Fitting a nanobody to a FaeA/PapI family regulator

A tyrosine at the end of a helix stands out on our target, a FaeA/PapI family transcriptional regulator from Escherichia. All three binding loops of the starting nanobody, CDR1, CDR2 and CDR3, meet at this one residue.

Target sequence: MKKNHSLIVRFLIAKKNIGVDNVSTREIADSIELTIYQARQQLEYLCQYGVVERISTERGRPTMWRIPC

Starting nanobody: QVQLVESGGGLVQAGGSLRLSCAASRRLSSFLLVAWFRQAPGKEREFVAKILWWSDHTTYGDSVKGRFTISRDNAEYLVYLQMDSLKPEDTAVYYCAALDSDSSPPYGGDDYYWGQGTQVTVSS

Here is the predicted structure of the unmutated complex.
């Protein structure tokens, strides 16, 4: 469970480096072969500690995540 | 197992400067973040500063913003807290804390590993 925290952070940094700041839970889950549920749990943990930020989205849109600016 | 040791504390007059160091038993790239907290007698522990290892993003508590700077060394074993324009209100024990990517401490509560602390005393 915890070993995936580094993978999530590295993936988000790689995306930021190519100009993609906001990444959906689904794309994160797919990239590191987690279920949506597993990815959401780990992203919420990382968000609790300020390692990633949750981006508020409009109704009906997927939750997005980014590295803090 | 993660061990953190703070150093650099001491007595300084108001307006002075100190630099604290946090030495980690593992390379800092194994952590998600390193942070400084402080606790004055009779007060709750207060967030001071943090650095996210992988993004190099820094965050500061409102009471120290503009006066304190968190940074890291090239060898990846030390995190620094440069403290300038010190005030008597900055008097506290300063603690280094780290969020490990792979493990949690056995204490319960938060997932930070904590150092033993270093005393900073700012005289008027």
């Amino acid at each position: 469970m915890k070993k995936n925290h580094s993978l999530i952070v590295r993936f988000l940094i790689a995306k930021k480096n190519i100009g993609v700041d906001n990444v959906s839970t689904r794309e994160i889950a797919d990239s590191i072969e987690l279920t949506i549920y597993q990815a959401r749990q780990q992203l919420e943990y990382l968000c609790q500690y300020g390692v990633v930020e949750r981006i508020s989205t409009e109704r009906g849109r997927p939750t997005m995540w980014r590295i803090p600016c | 197992q993660v061990q953190l040791v703070e150093s650099g504390g001491g007595l300084v007059q108001a307006g002075g400067s100190l630099r604290l160091s946090c030495a980690a038993s593992r390379r800092l790239s194994s952590f998600l973040l390193v942070a400084w907290f402080r606790q004055a007698p009779g007060k709750e522990r207060e967030f001071v500063a943090k650095i996210l290892w992988w993004s190099d993003h820094t965050t500061y508590g409102d009471s120290v913003k503009g006066r304190f700077t968190i940074s890291r060394d090239n060898a990846e074993y030390l995190v620094y807290l440069q403290m300038d324009s010190l005030k008597p209100e900055d008097t506290a024990v300063y603690y280094c804390a780290a969020l490990d990517s792979d493990s949690s401490p056995p204490y319960g509560g938060d997932d930070y590993y904590w150092g033993q602390g270093t005393q900073v005393t700012v005289s008027s």

Residues are numbered sequentially along each chain, without an antibody numbering scheme. Every structure and outcome here reflects how a prediction model sees the interface, and none comes from a lab measurement.

That tyrosine is the target's Y49. The binder's L33, L99 and Y112 rest against it, while K50 and D111 form hydrogen bonds with it. Each variant below builds on the best design so far, and substitutions always refer to the binder.

The first variant is L52Q+Y112N. L52, in CDR2, lies against the target's V51 and P68, and Y112, in CDR3, against its Y49. The modelled interaction gets much weaker, and the nanobody can no longer be placed reliably. Polar amides are probably poor replacements for these packing surfaces, though either substitution could be responsible.

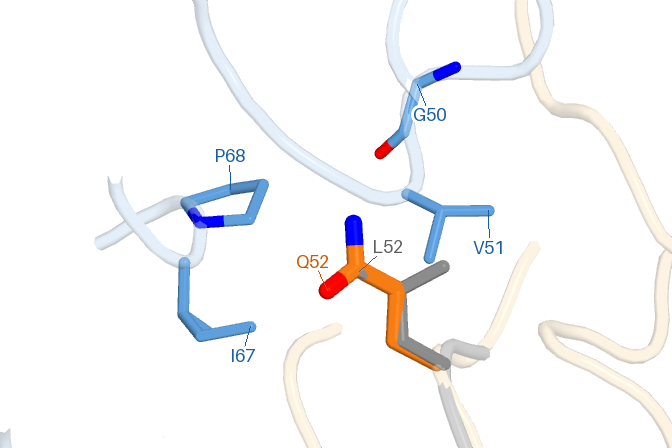
L52Q overlaid on the earlier pose, with the old side chain in gray, the new one in orange and target residues G50, V51, I67 and P68 in blue. Throughout, dashed lines are the polar contacts of just the one model drawn; the description keeps to bonds found in a majority of the models.

S55T alters a CDR2 serine that only grazes the target's I13 and I67. Predicted binding stays about the same, so the starting design is retained. Threonine's extra methyl group does make fuller contact with both isoleucines, but apparently adds too little to matter.

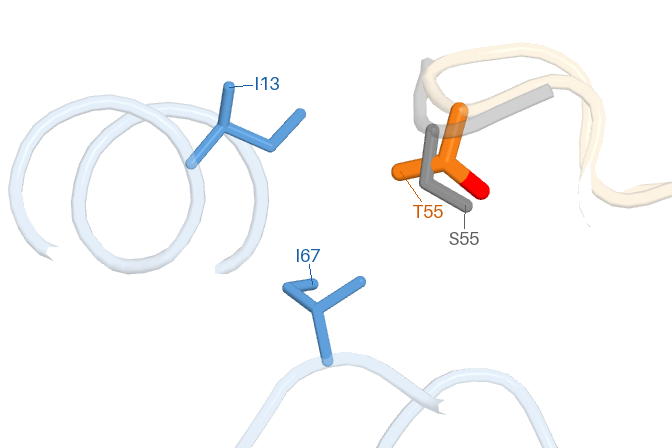
S55T beside target residues I13 and I67.

L32I+S55G+D110E involves all three loops. L32, in CDR1, leans on the target's H5, while S55 brushes its I13 and I67, and D110 its Y49. The result is a large predicted loss, with no dependable binding arrangement. Isoleucine's branching near the backbone or glycine's flexibility might disturb the fit, but the effects cannot be separated.

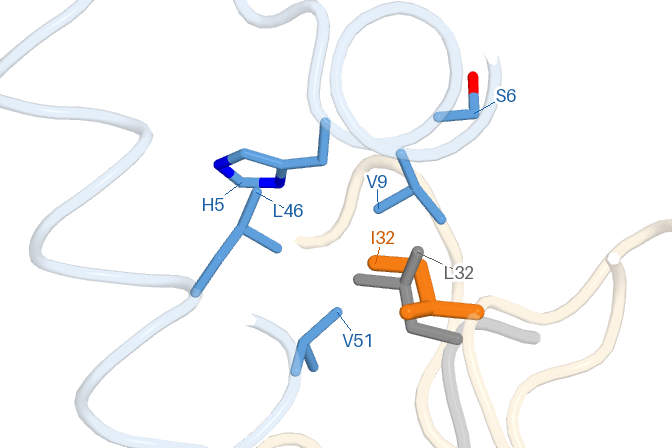
L32I among target residues H5, S6, V9, L46 and V51.

L99H+D102L+S103G is confined to CDR3. L99 sits against the target's Y49, D102 just reaches its K3, and S103 has no lasting contact. This variant is expected to be a much weaker binder, and its position on the target is uncertain. One possible cause is that the more polar histidine covers the tyrosine less well than leucine.

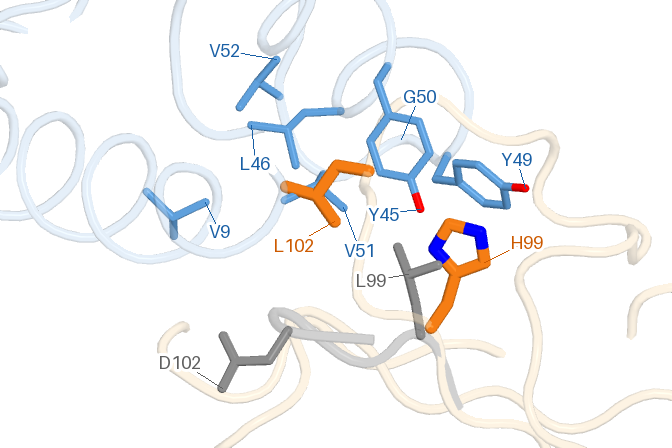
D102L and L99H overlaid on the earlier pose, with target residues including Y45, L46, Y49 and V51.

W53I replaces a CDR2 tryptophan that has no consistent contact with the target. The modelled interaction gets stronger, making this the best design so far. Isoleucine has no steady partner either, although the binder's D111 now packs against the target's Y49. The contacts at position 53 do not explain the gain, which may come indirectly from how the loops settle.

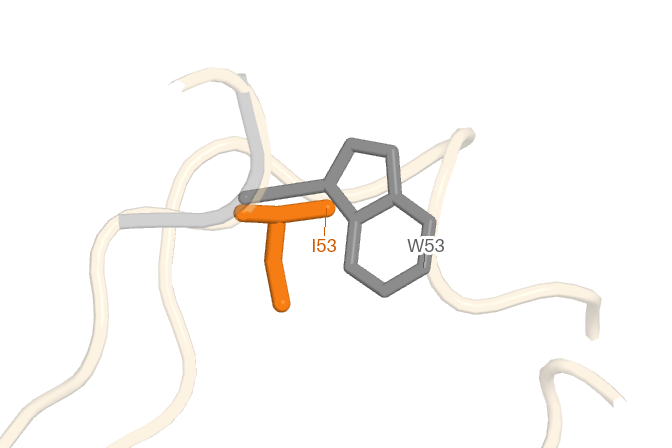
W53I, with no target residue close enough to be drawn.

With I53 in place comes L32T+L52R+S104D. Here L32 lightly touches the target's H5, S6, V9, L46 and V51, L52 rests on its V51 and P68, and S104 in CDR3 has no regular partner. A large predicted loss follows, and no trustworthy pose emerges. Both leucines face largely nonpolar surface, where a hydroxyl or a charge would plausibly be costly to bury.

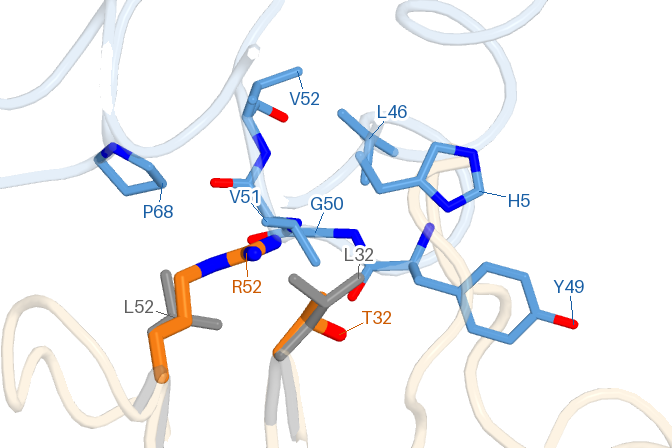
L32T and L52R overlaid on the earlier pose, with target residues including H5, L46, V51 and P68.

S104G removes the side chain of that same unengaged serine. The modelled interaction is essentially unchanged, and the substitution is set aside. The glycine skims the target's K3, and the binder's S101 and D102 gain hydrogen bonds around the target's H5 and S6. Meanwhile, the binder's L33 and D111 lose their packing against Y49 on the target, so the changes may cancel.

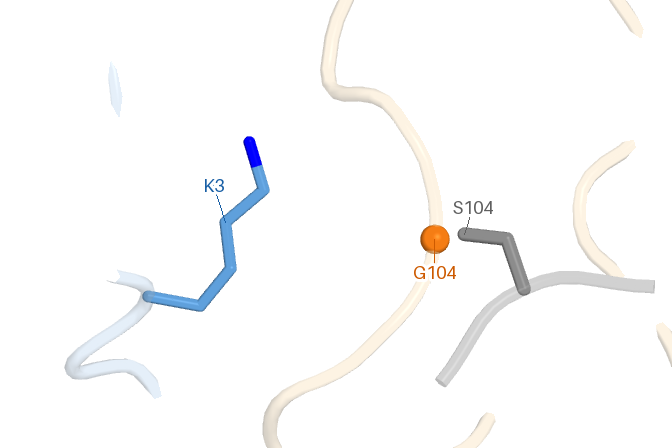
S104G next to target residue K3.

W54Y+S55T+G109D changes CDR2 and CDR3. W54 lies across the target's V9, R10 and I13, S55 grazes its I67, and G109 makes no stable contact. This brings a predicted gain, and all three substitutions are carried forward.

The new tyrosine covers the target's S6, V9 and R10, T55 meets its I13, and D109 brushes its Q48 and Y49. Other CDR3 residues gain contacts with the target's M1, K3 and Y45, though D111 stops packing against its Y49. The smaller ring may share the helix surface well with threonine. However, S55T alone made no difference earlier, and no single substitution can be credited.

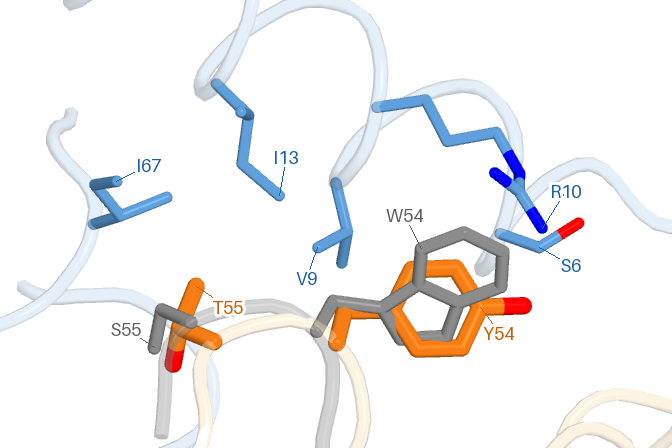
W54Y and S55T with target residues S6, V9, R10, I13 and I67.

S104G+D111P comes next. S104 now touches the target's M1, while D111 packs against and hydrogen-bonds to its Y45, and bonds through the binder backbone to its Y49. The variant is expected to be a stronger binder and becomes the best design so far.

Proline gives up those hydrogen bonds and lies against both tyrosines. The backbone of G104 bonds to the target's K3, D102 adds bonds to the backbone of its K3 and H5, and Y54 reaches its I13. The binder's S103 and P105 lose contacts with target residues Y45 and Q41, respectively. Proline's ring often suits aromatic faces, and glycine may let the loop bend toward the target's N terminus. Since S104G was neutral in an earlier design, the gain could reflect proline or the combination.

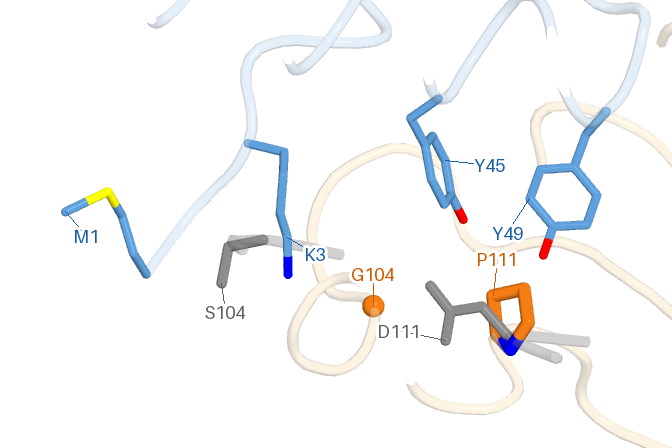
D111P and S104G with target residues M1, K3, Y45 and Y49.

Y54E+D102Q+Y107W starts from this design. Y54 spans the target's S6, V9, R10 and I13, and D102 hydrogen-bonds to its K3, H5 and S6. Y107, in CDR3, nestles among the target's K3, H5, Q41, Q42 and Y45, with a hydrogen bond to H5. The modelled interaction weakens sharply.

E54 forms a salt bridge with the target's R10, but Q102 retains only packing against its K3, and W107 has no steady contact. Backbone hydrogen bonds from the binder's S101, G104 and P105 also vanish. The larger side chains probably unseat CDR3, at a cost that the new charge pair cannot repay.

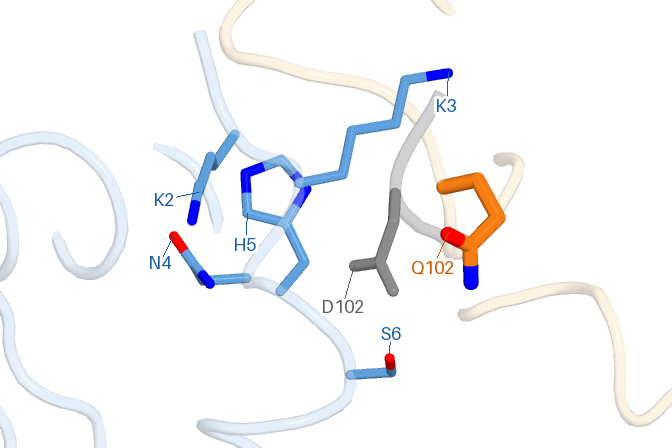
D102Q alongside target residues K2, K3, N4, H5 and S6.

In L52V+L99R+S101N, the original L52 contacts the target's V51 and P68, L99 contacts its Y45 and Y49, and the backbone of S101 bonds to its H5. The predicted loss is large. V52 no longer reaches the target's P68, R99 hydrogen-bonds to both tyrosines, and N101 keeps the backbone bond. The pose shifts, gaining some contacts but separating the binder's L32 from the target's H5, and its H57 from the target's C69. New polar bonds seem not to offset the disturbed packing.

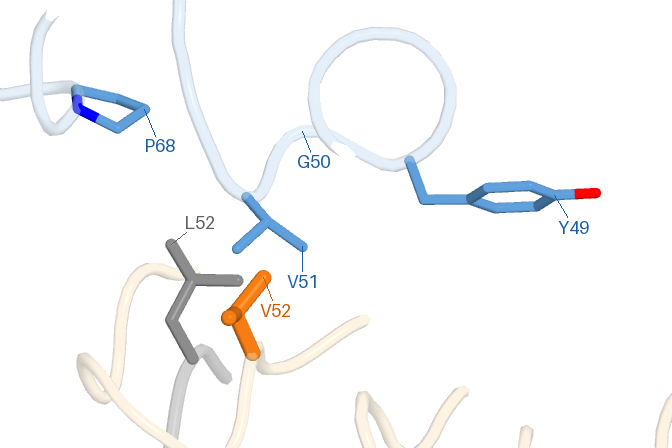
L52V near target residues Y49, G50, V51 and P68.

L32G acts alone on the leucine lying against the target's H5 and V51. The nanobody is expected to bind far more weakly, and the prediction finds no convincing placement for it. Glycine leaves nothing to fill that space, suggesting that this side chain helps seat the whole binder.

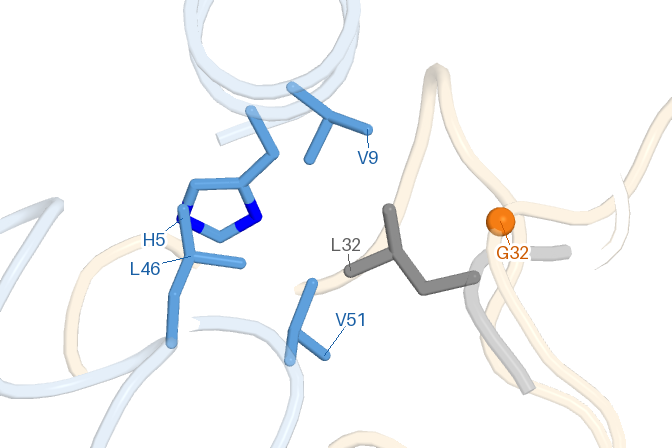
L32G with target residues H5, V9, L46 and V51.

S101D+P106K returns to CDR3, where the backbone of S101 bonds to the target's H5 and P106 glances off its K3. The modelled interaction gets much weaker. D101 touches the target's S6 but loses the hydrogen bond, and K106 finds no steady partner. The binder's D102 also loses bonds to the target backbone at K3 and H5. Either adjacent negative charges or the removal of a stiff proline could distort the loop.

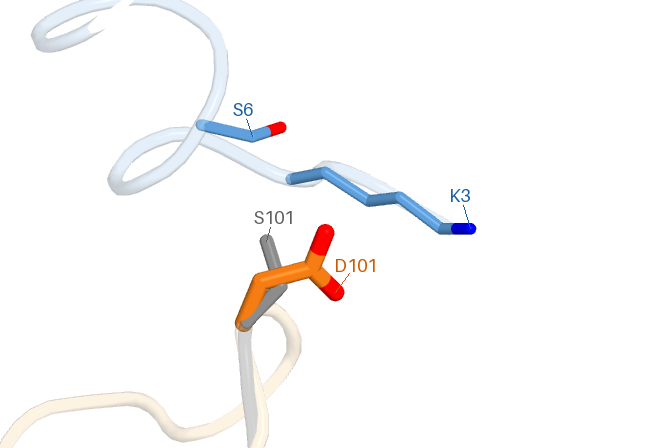
S101D beside target residues K3 and S6.

L32F+Y54A+D100W changes a side chain's size in each loop. L32 meets the target's H5 and V51, Y54 covers its S6, V9, R10 and I13, and D100 has no persistent contact. The outcome is a large predicted loss. Phenylalanine extends to the target's S6, V9 and L46, but alanine keeps only its I13, W100 stays unengaged, and CDR3 loses bonds to its K3 and H5. Lost helix coverage and crowding are both plausible causes.

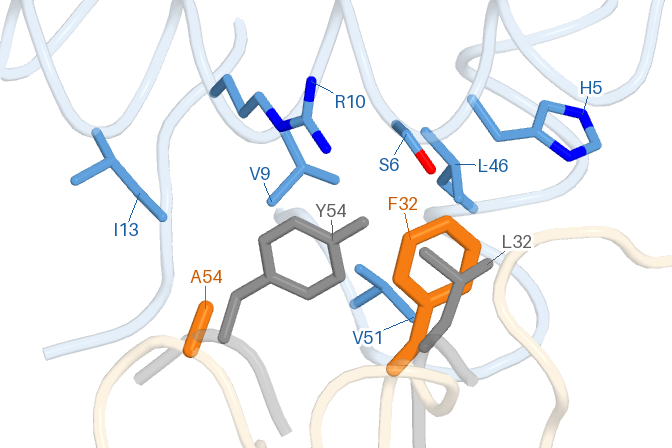
L32F and Y54A with target residues including H5, V9, R10, I13 and V51.

L32V takes just one carbon from the side chain facing the target's H5 and V51. Predicted binding falls steeply. Valine still touches both residues, so its own contacts do not explain the result. Elsewhere, the binder's S101 and G104 gain contacts, but Y54 loses the target's I13, and D102 loses its packing on the target's K3 and its bond to H5. Leucine's length and shape may position the neighboring loops.

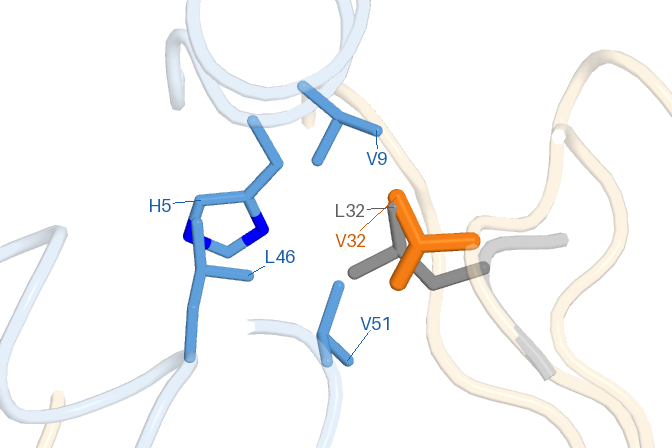
L32V with target residues H5, V9, L46 and V51.

D102T replaces the aspartate that hydrogen-bonds to the target's K3, H5 and S6. This variant is expected to be a far weaker binder. Threonine merely grazes the target's K3, and the binder's S101 and G104 lose their backbone bonds, despite new contacts from S103 and P106. Aspartate's carboxylate is well suited to the exposed backbone NH groups at the start of a helix, a role that threonine apparently cannot fill here.

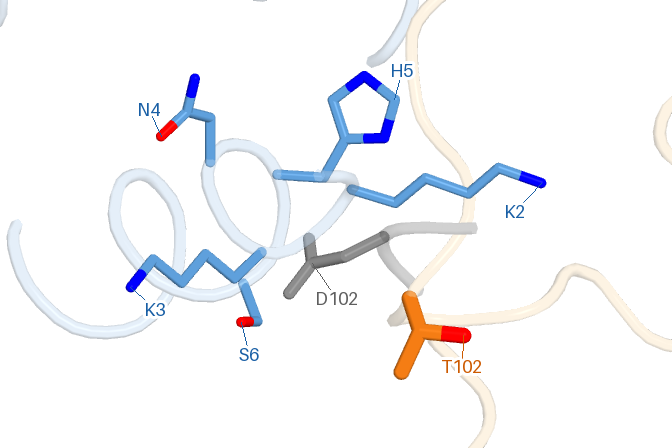
D102T alongside target residues K2, K3, N4, H5 and S6.

The best design overall is W53I+W54Y+S55T+S104G+G109D+D111P. Its interface is confidently modelled, and it is predicted to bind much more strongly than the starting nanobody.

Final sequence: QVQLVESGGGLVQAGGSLRLSCAASRRLSSFLLVAWFRQAPGKEREFVAKILIYTDHTTYGDSVKGRFTISRDNAEYLVYLQMDSLKPEDTAVYYCAALDSDSGPPYGDDPYYWGQGTQVTVSS

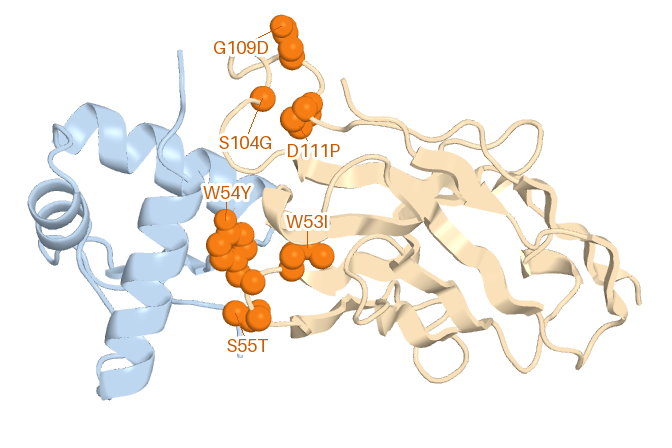
The whole final complex, with the target in pale blue, the binder in pale orange and side chains that differ from the start as orange spheres.

The predictions favor a binder that surrounds the target's Y49 and nearby Y45 with nonpolar or aromatic side chains, supplied by L33, L99, P111 and Y112, while K50 bonds to the target backbone. Beside the target's V51, they favor leucine at binder positions 32 and 52. The evidence is clearest at 32, where glycine and valine each cause a large predicted loss, whereas 52 changes only in combinations. Along the target helix from S6 to I13, the favored design uses Y54 and T55, with isoleucine preferred to tryptophan at neighboring position 53.

At the target's N terminus, the predictions favor a close hydrogen-bonding fit from CDR3: aspartate at 102, backbone bonds from S101, G104 and P105, and Y107 against the target's H5. They argue against reshaping L32, replacing D102, or adopting combinations that put polar or charged groups in place of the packing leucines. An added salt bridge or hydrogen bond is no assurance of a predicted gain when the surrounding fit is lost.